# Substitutions in a minibinder against a clostridial Se/S carrier-like protein

An exposed proline sits on a strand of the target, a putative Se/S carrier protein-like domain-containing protein from Clostridia. An 88-residue helical minibinder is modelled across this strand and the neighboring helix and loops. All structures and outcomes here are computed predictions, and none has been tested experimentally.

Target sequence: MQEFTLFTFPSTHQALKAERVLQAAGLEGRLLPMPREISSLCGLVLEVDREEEGKALEVLKGVVKLEKKVRIRKEQGLLKDIEEVIELEGQGAG

Starting binder sequence: SNLMSKLRELLDGYIEANKAFIRAHLSQLKDQIEDILYKVEEEGMSEDEAVREIRRAVKKSERNAKQLLRQVAKDFIRMVREEIERHQ

Structure prediction before any mutation:
């Protein structure tokens, strides 16, 4: 059982920027297709290990526009559970 | 002129969206195939079962990507039509 956090975005542009910002900060994260169980404004999520959620949020906050933070569990690479969906509206680049 | 500048912006956005979605789908497919290979190497999955599972994963990924990219294209065409109408 692996735990991850997904960040969602209002646009593909913000998702691409978030990936670049995370990589420049030396954090591991990757863009994946939006899971069908999640409603979002664009079809991409940025996945990070659950343990890195705080560092990732700190790096992204104020730099890119974020929509939601979604805590999930995976088993053998497959989405098993969606634990929390947290709206982050209003937290983004100004 | 101004219309052409706007259309070029829409095109750039469409191209970047396609690149991003394709990369995301391939990343997900890579995870799925690597998991299958792990099962062959470490959990005794047969070669025949692995081929079937890989084929299934590839077909599903292609279908999902095509559906999404068609929607992205439809949205792009709609935005182009709307932009042209605004300048008339």

At the start, the binder's first helix supplies the interface. Its Ala24 lies against target Leu31, Leu32 and Pro33, and its His25 and Gln28 also meet the proline. Binder Ala20 touches target Leu16, Phe21 covers target Gly43 and Leu44, and Asp35 meets target Gln76. Binder Arg23 and Asp31 form salt bridges with target Glu19 and Arg30, respectively. Each round makes substitutions in the parent, the best binder so far.

1. What does Phe21→Leu/Gln28→Ile do to the starting design? The variant ranks worse and is set aside. The original residues meet target Gly43, Leu44 and Pro33, but the variant has no reliable placement, so its contacts cannot show which substitution is responsible.

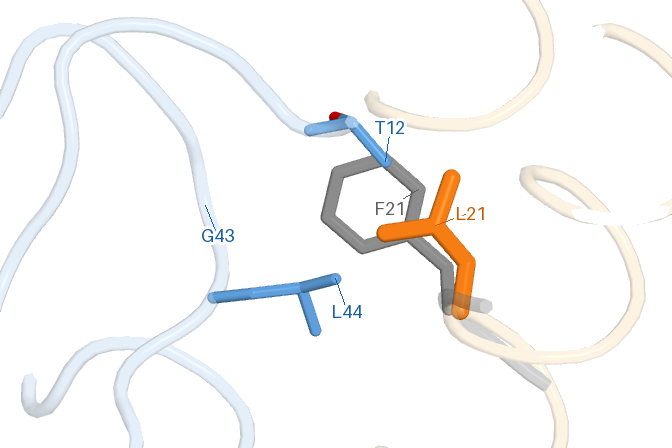
Phe21→Leu is shown near target Thr12, Gly43 and Leu44, with the old side chain gray, the new one orange and target residues blue. Dashes in these pictures mark polar contacts in a single prediction; some don't hold up in repeat predictions, and the text doesn't count them.

2. How does Phe21→Ser fare on its own? It ranks far better and becomes the parent. The ring lay against target Gly43 and Leu44, whereas serine only grazes Leu44. Binder Gln67 and Leu68, on the second helix, now reach target Cys42, while Asp35 shifts from target Gln76 to Leu78 and Ala20 leaves target Leu16. Removing bulk probably lets both helices settle onto the surface.

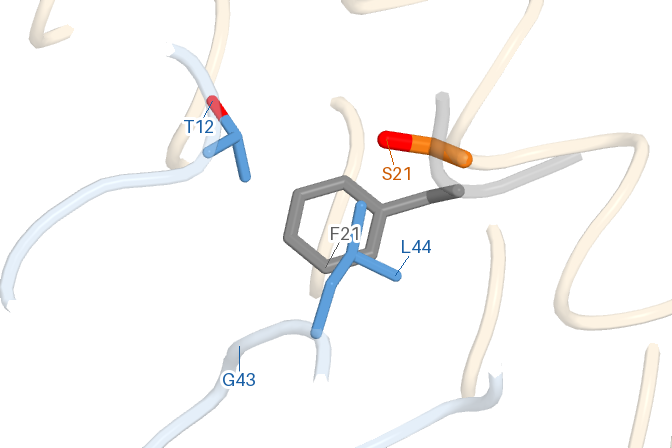
Phe21→Ser is shown beside target Thr12, Gly43 and Leu44.

3. What follows from Ala24→Val/Tyr38→Thr, both in the first helix? Binding is predicted to weaken greatly, and the parent stays. Ala24 rested on target Leu31 and Leu32, and Tyr38 on target Gln76, but no dependable pose remains. Valine may crowd the strand, though this round cannot separate the substitutions.

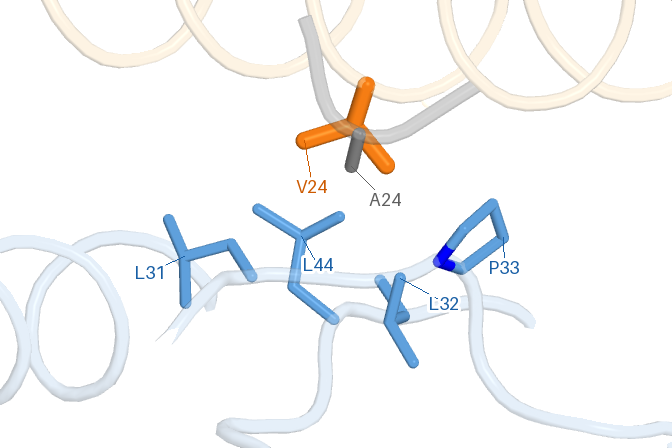
Ala24→Val appears with target Leu31, Leu32, Pro33 and Leu44.

4. How does Ala17→Leu/Gln67→Lys, one substitution in each helix, compare? It far outperforms the parent in silico, and both are carried forward. Alanine only brushed target Thr12 and Leu16, while leucine sits against these and His13. Lys67 keeps glutamine's contact with target Cys42. Better filling of the space beside the target helix is a plausible cause, but lysine may contribute too.

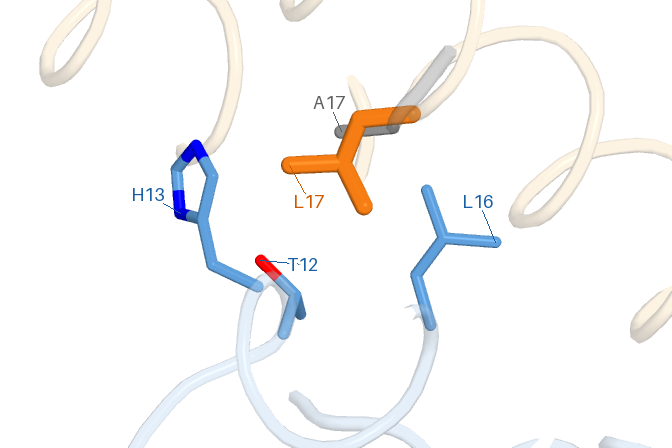
Ala17→Leu appears with target Thr12, His13 and Leu16.

5. Does Gln71→Lys, in the second helix, change the ranking? It leaves it about the same, so the parent is retained. Either side chain only skims target Cys42, which suggests a position too peripheral for the added charge to matter.

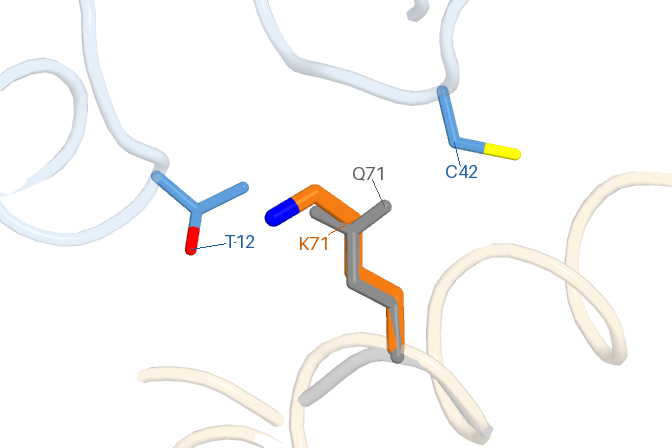
Gln71→Lys is drawn near target Thr12 and Cys42.

6. What is the effect of Ala24→Phe? It is strongly disfavored by the calculation and is dropped. Alanine's methyl group fits against target Leu31 and Leu32, whereas the phenylalanine variant cannot be placed with confidence. Helix and strand probably lie too close here to admit a ring.

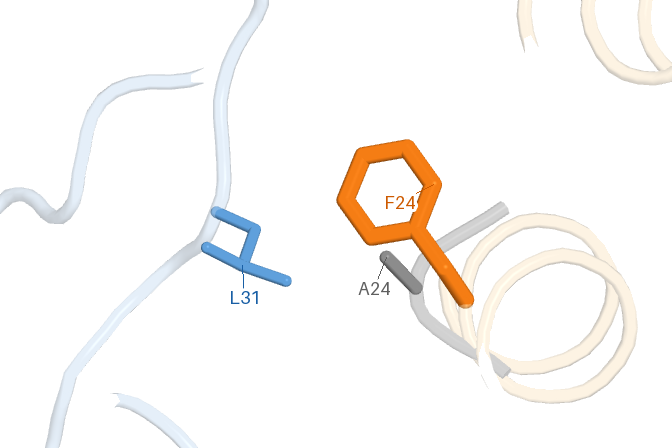
Ala24→Phe is shown near target Leu31, with the old binder laid onto the new pose.

7. Where does Gln28→Leu/Asp35→Phe rank? It ranks better and becomes the parent. Leu28 keeps the contact with target Pro33, now offering a hydrocarbon surface to that nonpolar ring. Further along the first helix, Phe35 spans target Gln76 and Leu78, where aspartate met only Leu78. Binder Met79 also gains contact with target His13. Both substitutions plausibly improve the hydrophobic match, and neither can take sole credit.

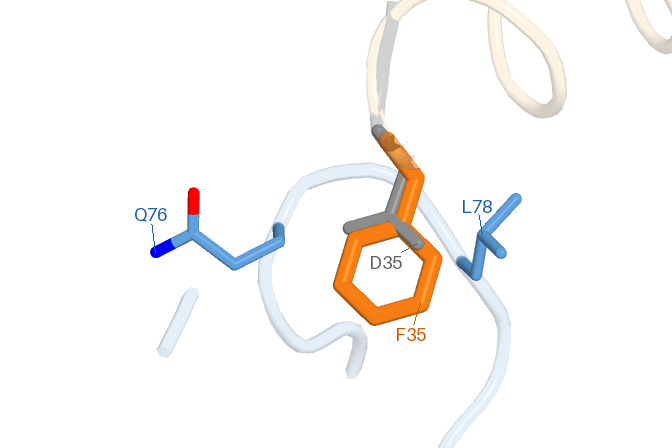
Asp35→Phe is drawn with target Gln76 and Leu78.

8. What happens with His25→Met/Leu28→Val? The variant is predicted to bind far worse and is not kept. Both positions touch target Pro33 before and after, so the contacts do not explain the loss. Histidine's flat ring may suit proline, and valine is a poorer helix former than leucine, but neither effect is isolated.

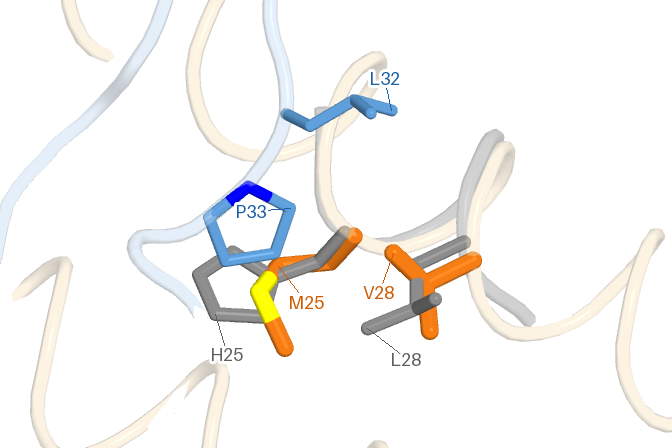
Leu28→Val and His25→Met appear beside target Leu32 and Pro33.

9. How does the calculation treat Tyr38→Asn/Met79→Thr? It ranks the variant about level with the parent, which stays. Tyr38 touched target Gln76 and Met79 touched target His13, while neither shorter replacement holds a steady contact. These outlying interactions therefore seem dispensable.

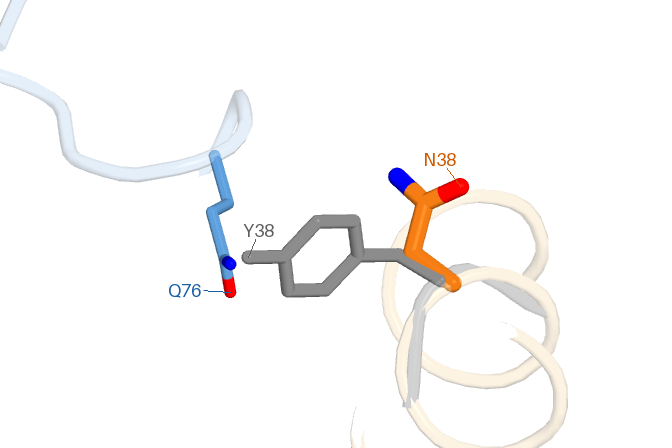
Tyr38→Asn is shown near target Gln76.

10. What comes of Ala24→Phe/Phe35→Val? It underperforms badly in silico, leaving the parent in place. Ala24 met target Leu31 and Leu32, and Phe35 met target Gln76 and Leu78, but the variant has no trustworthy pose. Round 6 suggests that Phe24 could account for this alone, so the effect of Val35 remains unknown.

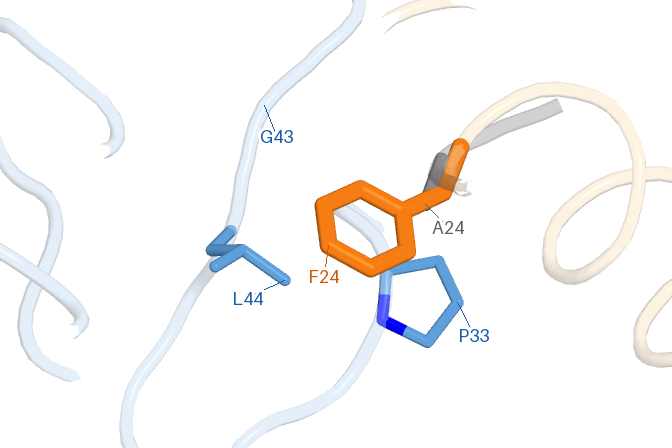
Ala24→Phe appears with target Pro33, Gly43 and Leu44, with the old binder superimposed on the new pose.

11. How does Leu17→Phe affect predicted binding? It weakens it sharply in the calculation, so leucine stays. Leucine lay against target Thr12, His13 and Leu16, but phenylalanine retains only Thr12, and binder Met79 loses target His13. Both side chains are hydrophobic, so the likely difficulty is fitting a broad, rigid ring against this helix.

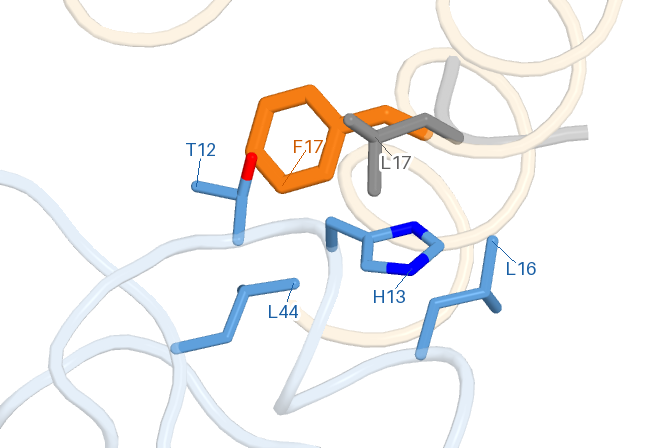
Leu17→Phe is drawn among target Thr12, His13, Leu16 and Leu44.

12. What does Phe35→Tyr/Leu68→Asp do? It ranks worse and is discarded. Tyr35 preserves the contacts with target Gln76 and Leu78. On the second helix, Asp68 keeps target Cys42 but loses Leu44, and binder Met79 parts from target His13. Putting a carboxylate on a nonpolar patch is the likelier cost, although tyrosine is not tested separately.

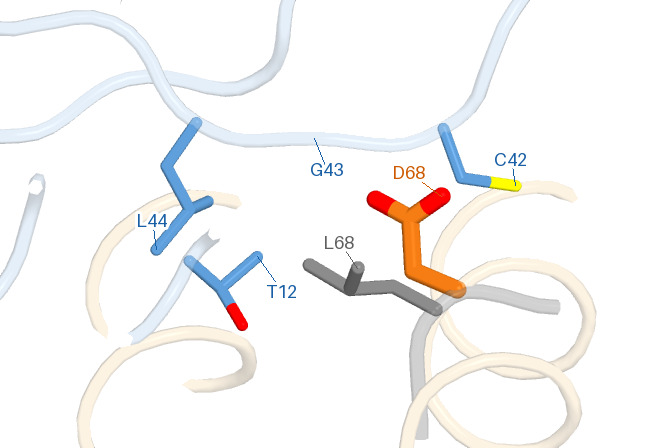
Leu68→Asp appears with target Thr12, Cys42, Gly43 and Leu44.

13. How does Leu17→Val/Ala24→Tyr compare with the parent? It is predicted to bind far worse, and the parent stands. Leu17 lay on the target helix and Ala24 on the strand, but the variant finds no convincing placement. Tyrosine probably crowds the strand, as inferred for phenylalanine, which leaves Val17 unjudged.

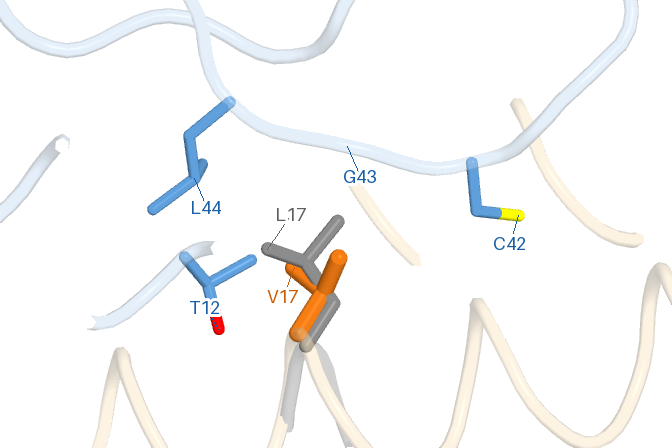
Leu17→Val is shown with target Thr12, Cys42, Gly43 and Leu44, with the old binder overlaid on the new pose.

14. What is the outcome of Leu17→Met/Ser27→Lys? The calculation heavily disfavors the pair, and neither is kept. Methionine reaches target Thr12, His13 and Leu16 as leucine did, and Lys27, like serine, only brushes target Arg30, Leu31 and Leu32. Binder Met79 loses target His13, but that contact seemed expendable in round 9. The contacts leave this large drop unexplained.

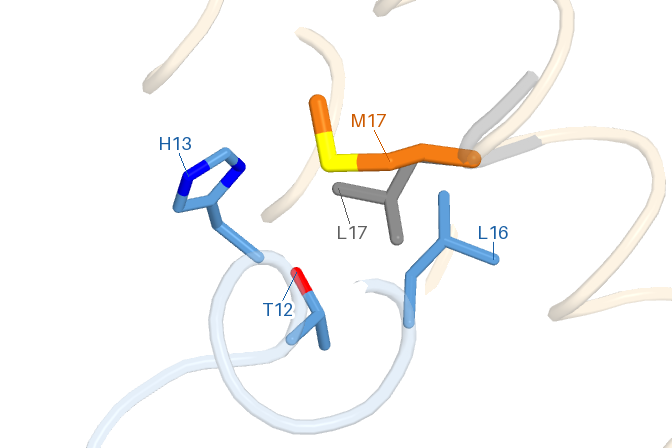
Leu17→Met is drawn beside target Thr12, His13 and Leu16.

15. Where does Ala24→Val/Tyr38→Asn land? It ranks far worse, so the parent is unchanged. Valine adds target Pro33 and Leu44 to alanine's contacts with Leu31 and Leu32, while Asn38 lets go of target Gln76. Because Asn38 was tolerated in round 9, valine is the probable cause. Extra contacts in a tight space can signal crowding.

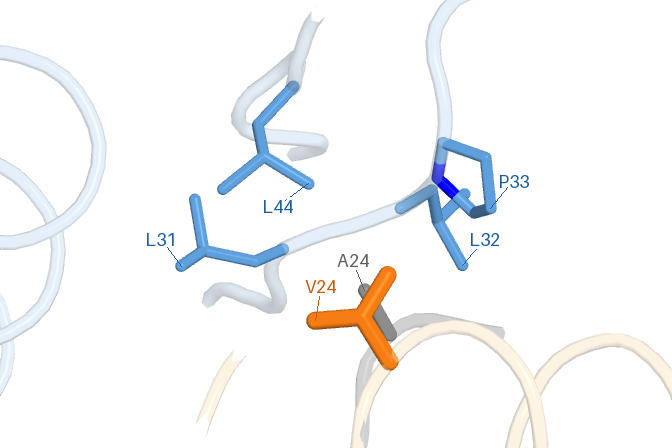
Ala24→Val is shown among target Leu31, Leu32, Pro33 and Leu44.

16. What does the calculation make of Leu17→Gln? The variant ranks about the same, and leucine is retained. Glutamine keeps target Thr12 and His13, gives up Leu16 and forms a hydrogen bond to the His13 backbone. Binder Val72 gains target Thr12 as Met79 loses target His13. The new interactions may offset the lost hydrophobic contact.

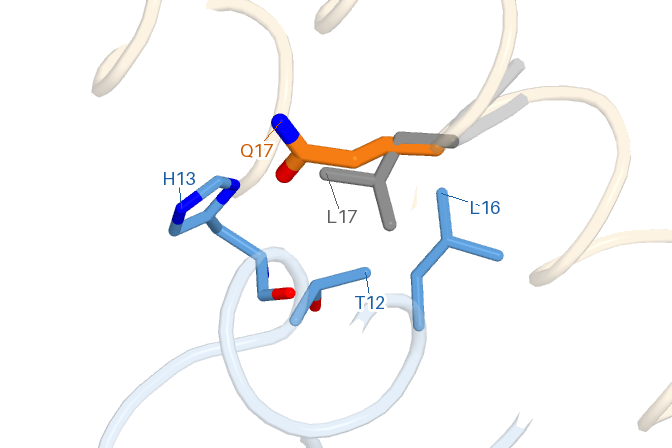
Leu17→Gln appears beside target Thr12, His13 and Leu16.

17. How does Ala24→Gly/Met79→Ala fare? It underperforms the parent in silico and is dropped. Where alanine sat firmly on target Leu31 and Leu32, glycine only skims them and Pro33. Ala79 loses methionine's contact with target His13. Since Met79 seemed replaceable in round 9, glycine is the likelier cause, as it removes a methyl group and tends to loosen helices.

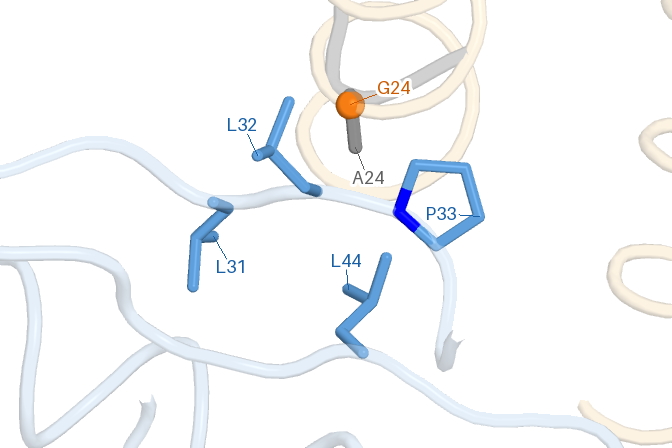
Ala24→Gly is drawn with target Leu31, Leu32, Pro33 and Leu44.

18. What is the effect of Tyr38→Lys? Predicted binding is essentially unchanged, and the parent stays. Tyrosine leaned on target Gln76, whereas lysine makes no lasting contact with the target. This agrees with round 9 in suggesting that this position, late in the first helix, contributes little.

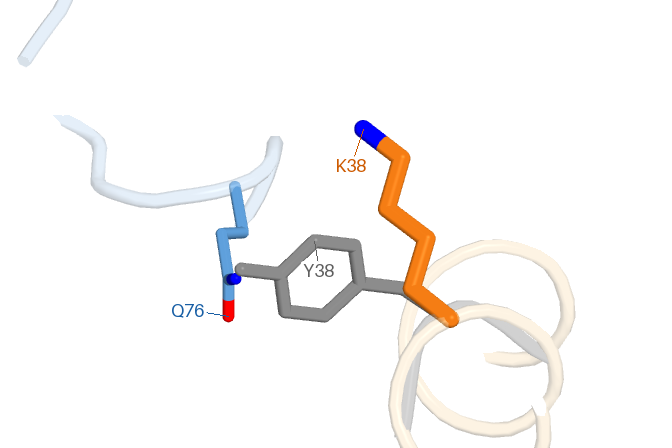
Tyr38→Lys appears near target Gln76.

19. How does Leu28→His rank? It comes out about even with the parent and is not adopted. Histidine lies against target Pro33 just as leucine did, and its ring face may cover the proline about as well as an aliphatic side chain.

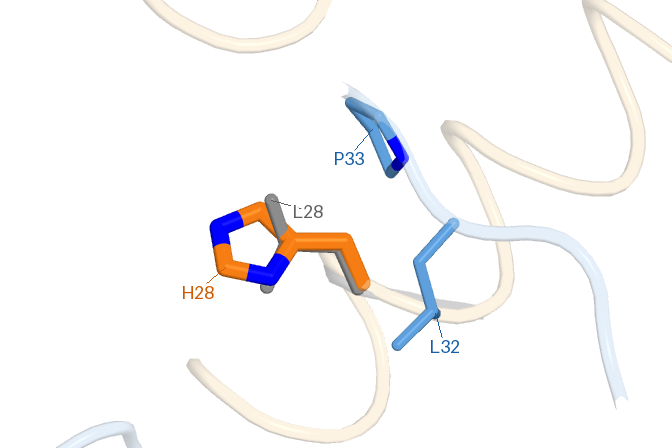
Leu28→His is shown beside target Leu32 and Pro33.

The best design overall is the parent formed in round 7, carrying Ala17→Leu/Phe21→Ser/Gln28→Leu/Asp35→Phe/Gln67→Lys. It ranks far better than the start, and its interface is predicted with confidence.

Final binder sequence: SNLMSKLRELLDGYIELNKASIRAHLSLLKDQIEFILYKVEEEGMSEDEAVREIRRAVKKSERNAKKLLRQVAKDFIRMVREEIERHQ

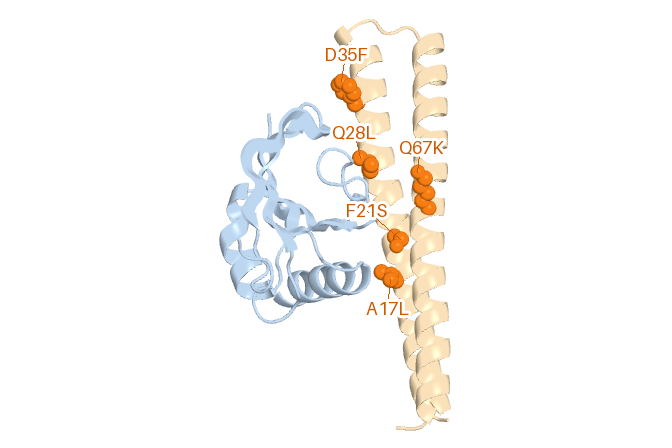
The whole final complex is shown with the target pale blue, the binder pale orange and the side chains that differ from the start as orange spheres.

Against this target, the predictions favor small side chains at the center of the binder's first helix. Serine at position 21 ranks far above phenylalanine, apparently by letting the second helix reach target Cys42. Alanine is preferred at position 24, against target Leu31 and Leu32. Phenylalanine there is strongly disfavored, and every variant containing valine, tyrosine or glycine there also ranks lower, though each carries another substitution.

Around that center, the predictions favor larger side chains of suitable shape. Binder position 17 takes leucine or a hydrogen-bonding glutamine against the target helix, while phenylalanine is best avoided. Target Pro33 is well served by binder His25 with leucine or histidine at 28. Binder Phe35, favored together with Leu28, covers target Gln76 and Leu78, and a nonpolar Leu68 appears preferable to aspartate against target Cys42 and Leu44.

The final model also pairs binder Glu16, Arg23 and Asp31 with target Arg20, Glu19 and Arg30, respectively, although no round tests these salt bridges. Binder positions 38, 71 and 79 appear to tolerate change. The clearest things to avoid, according to the predictions, are aromatic bulk at binder positions 17 and 21 and anything larger than alanine at 24.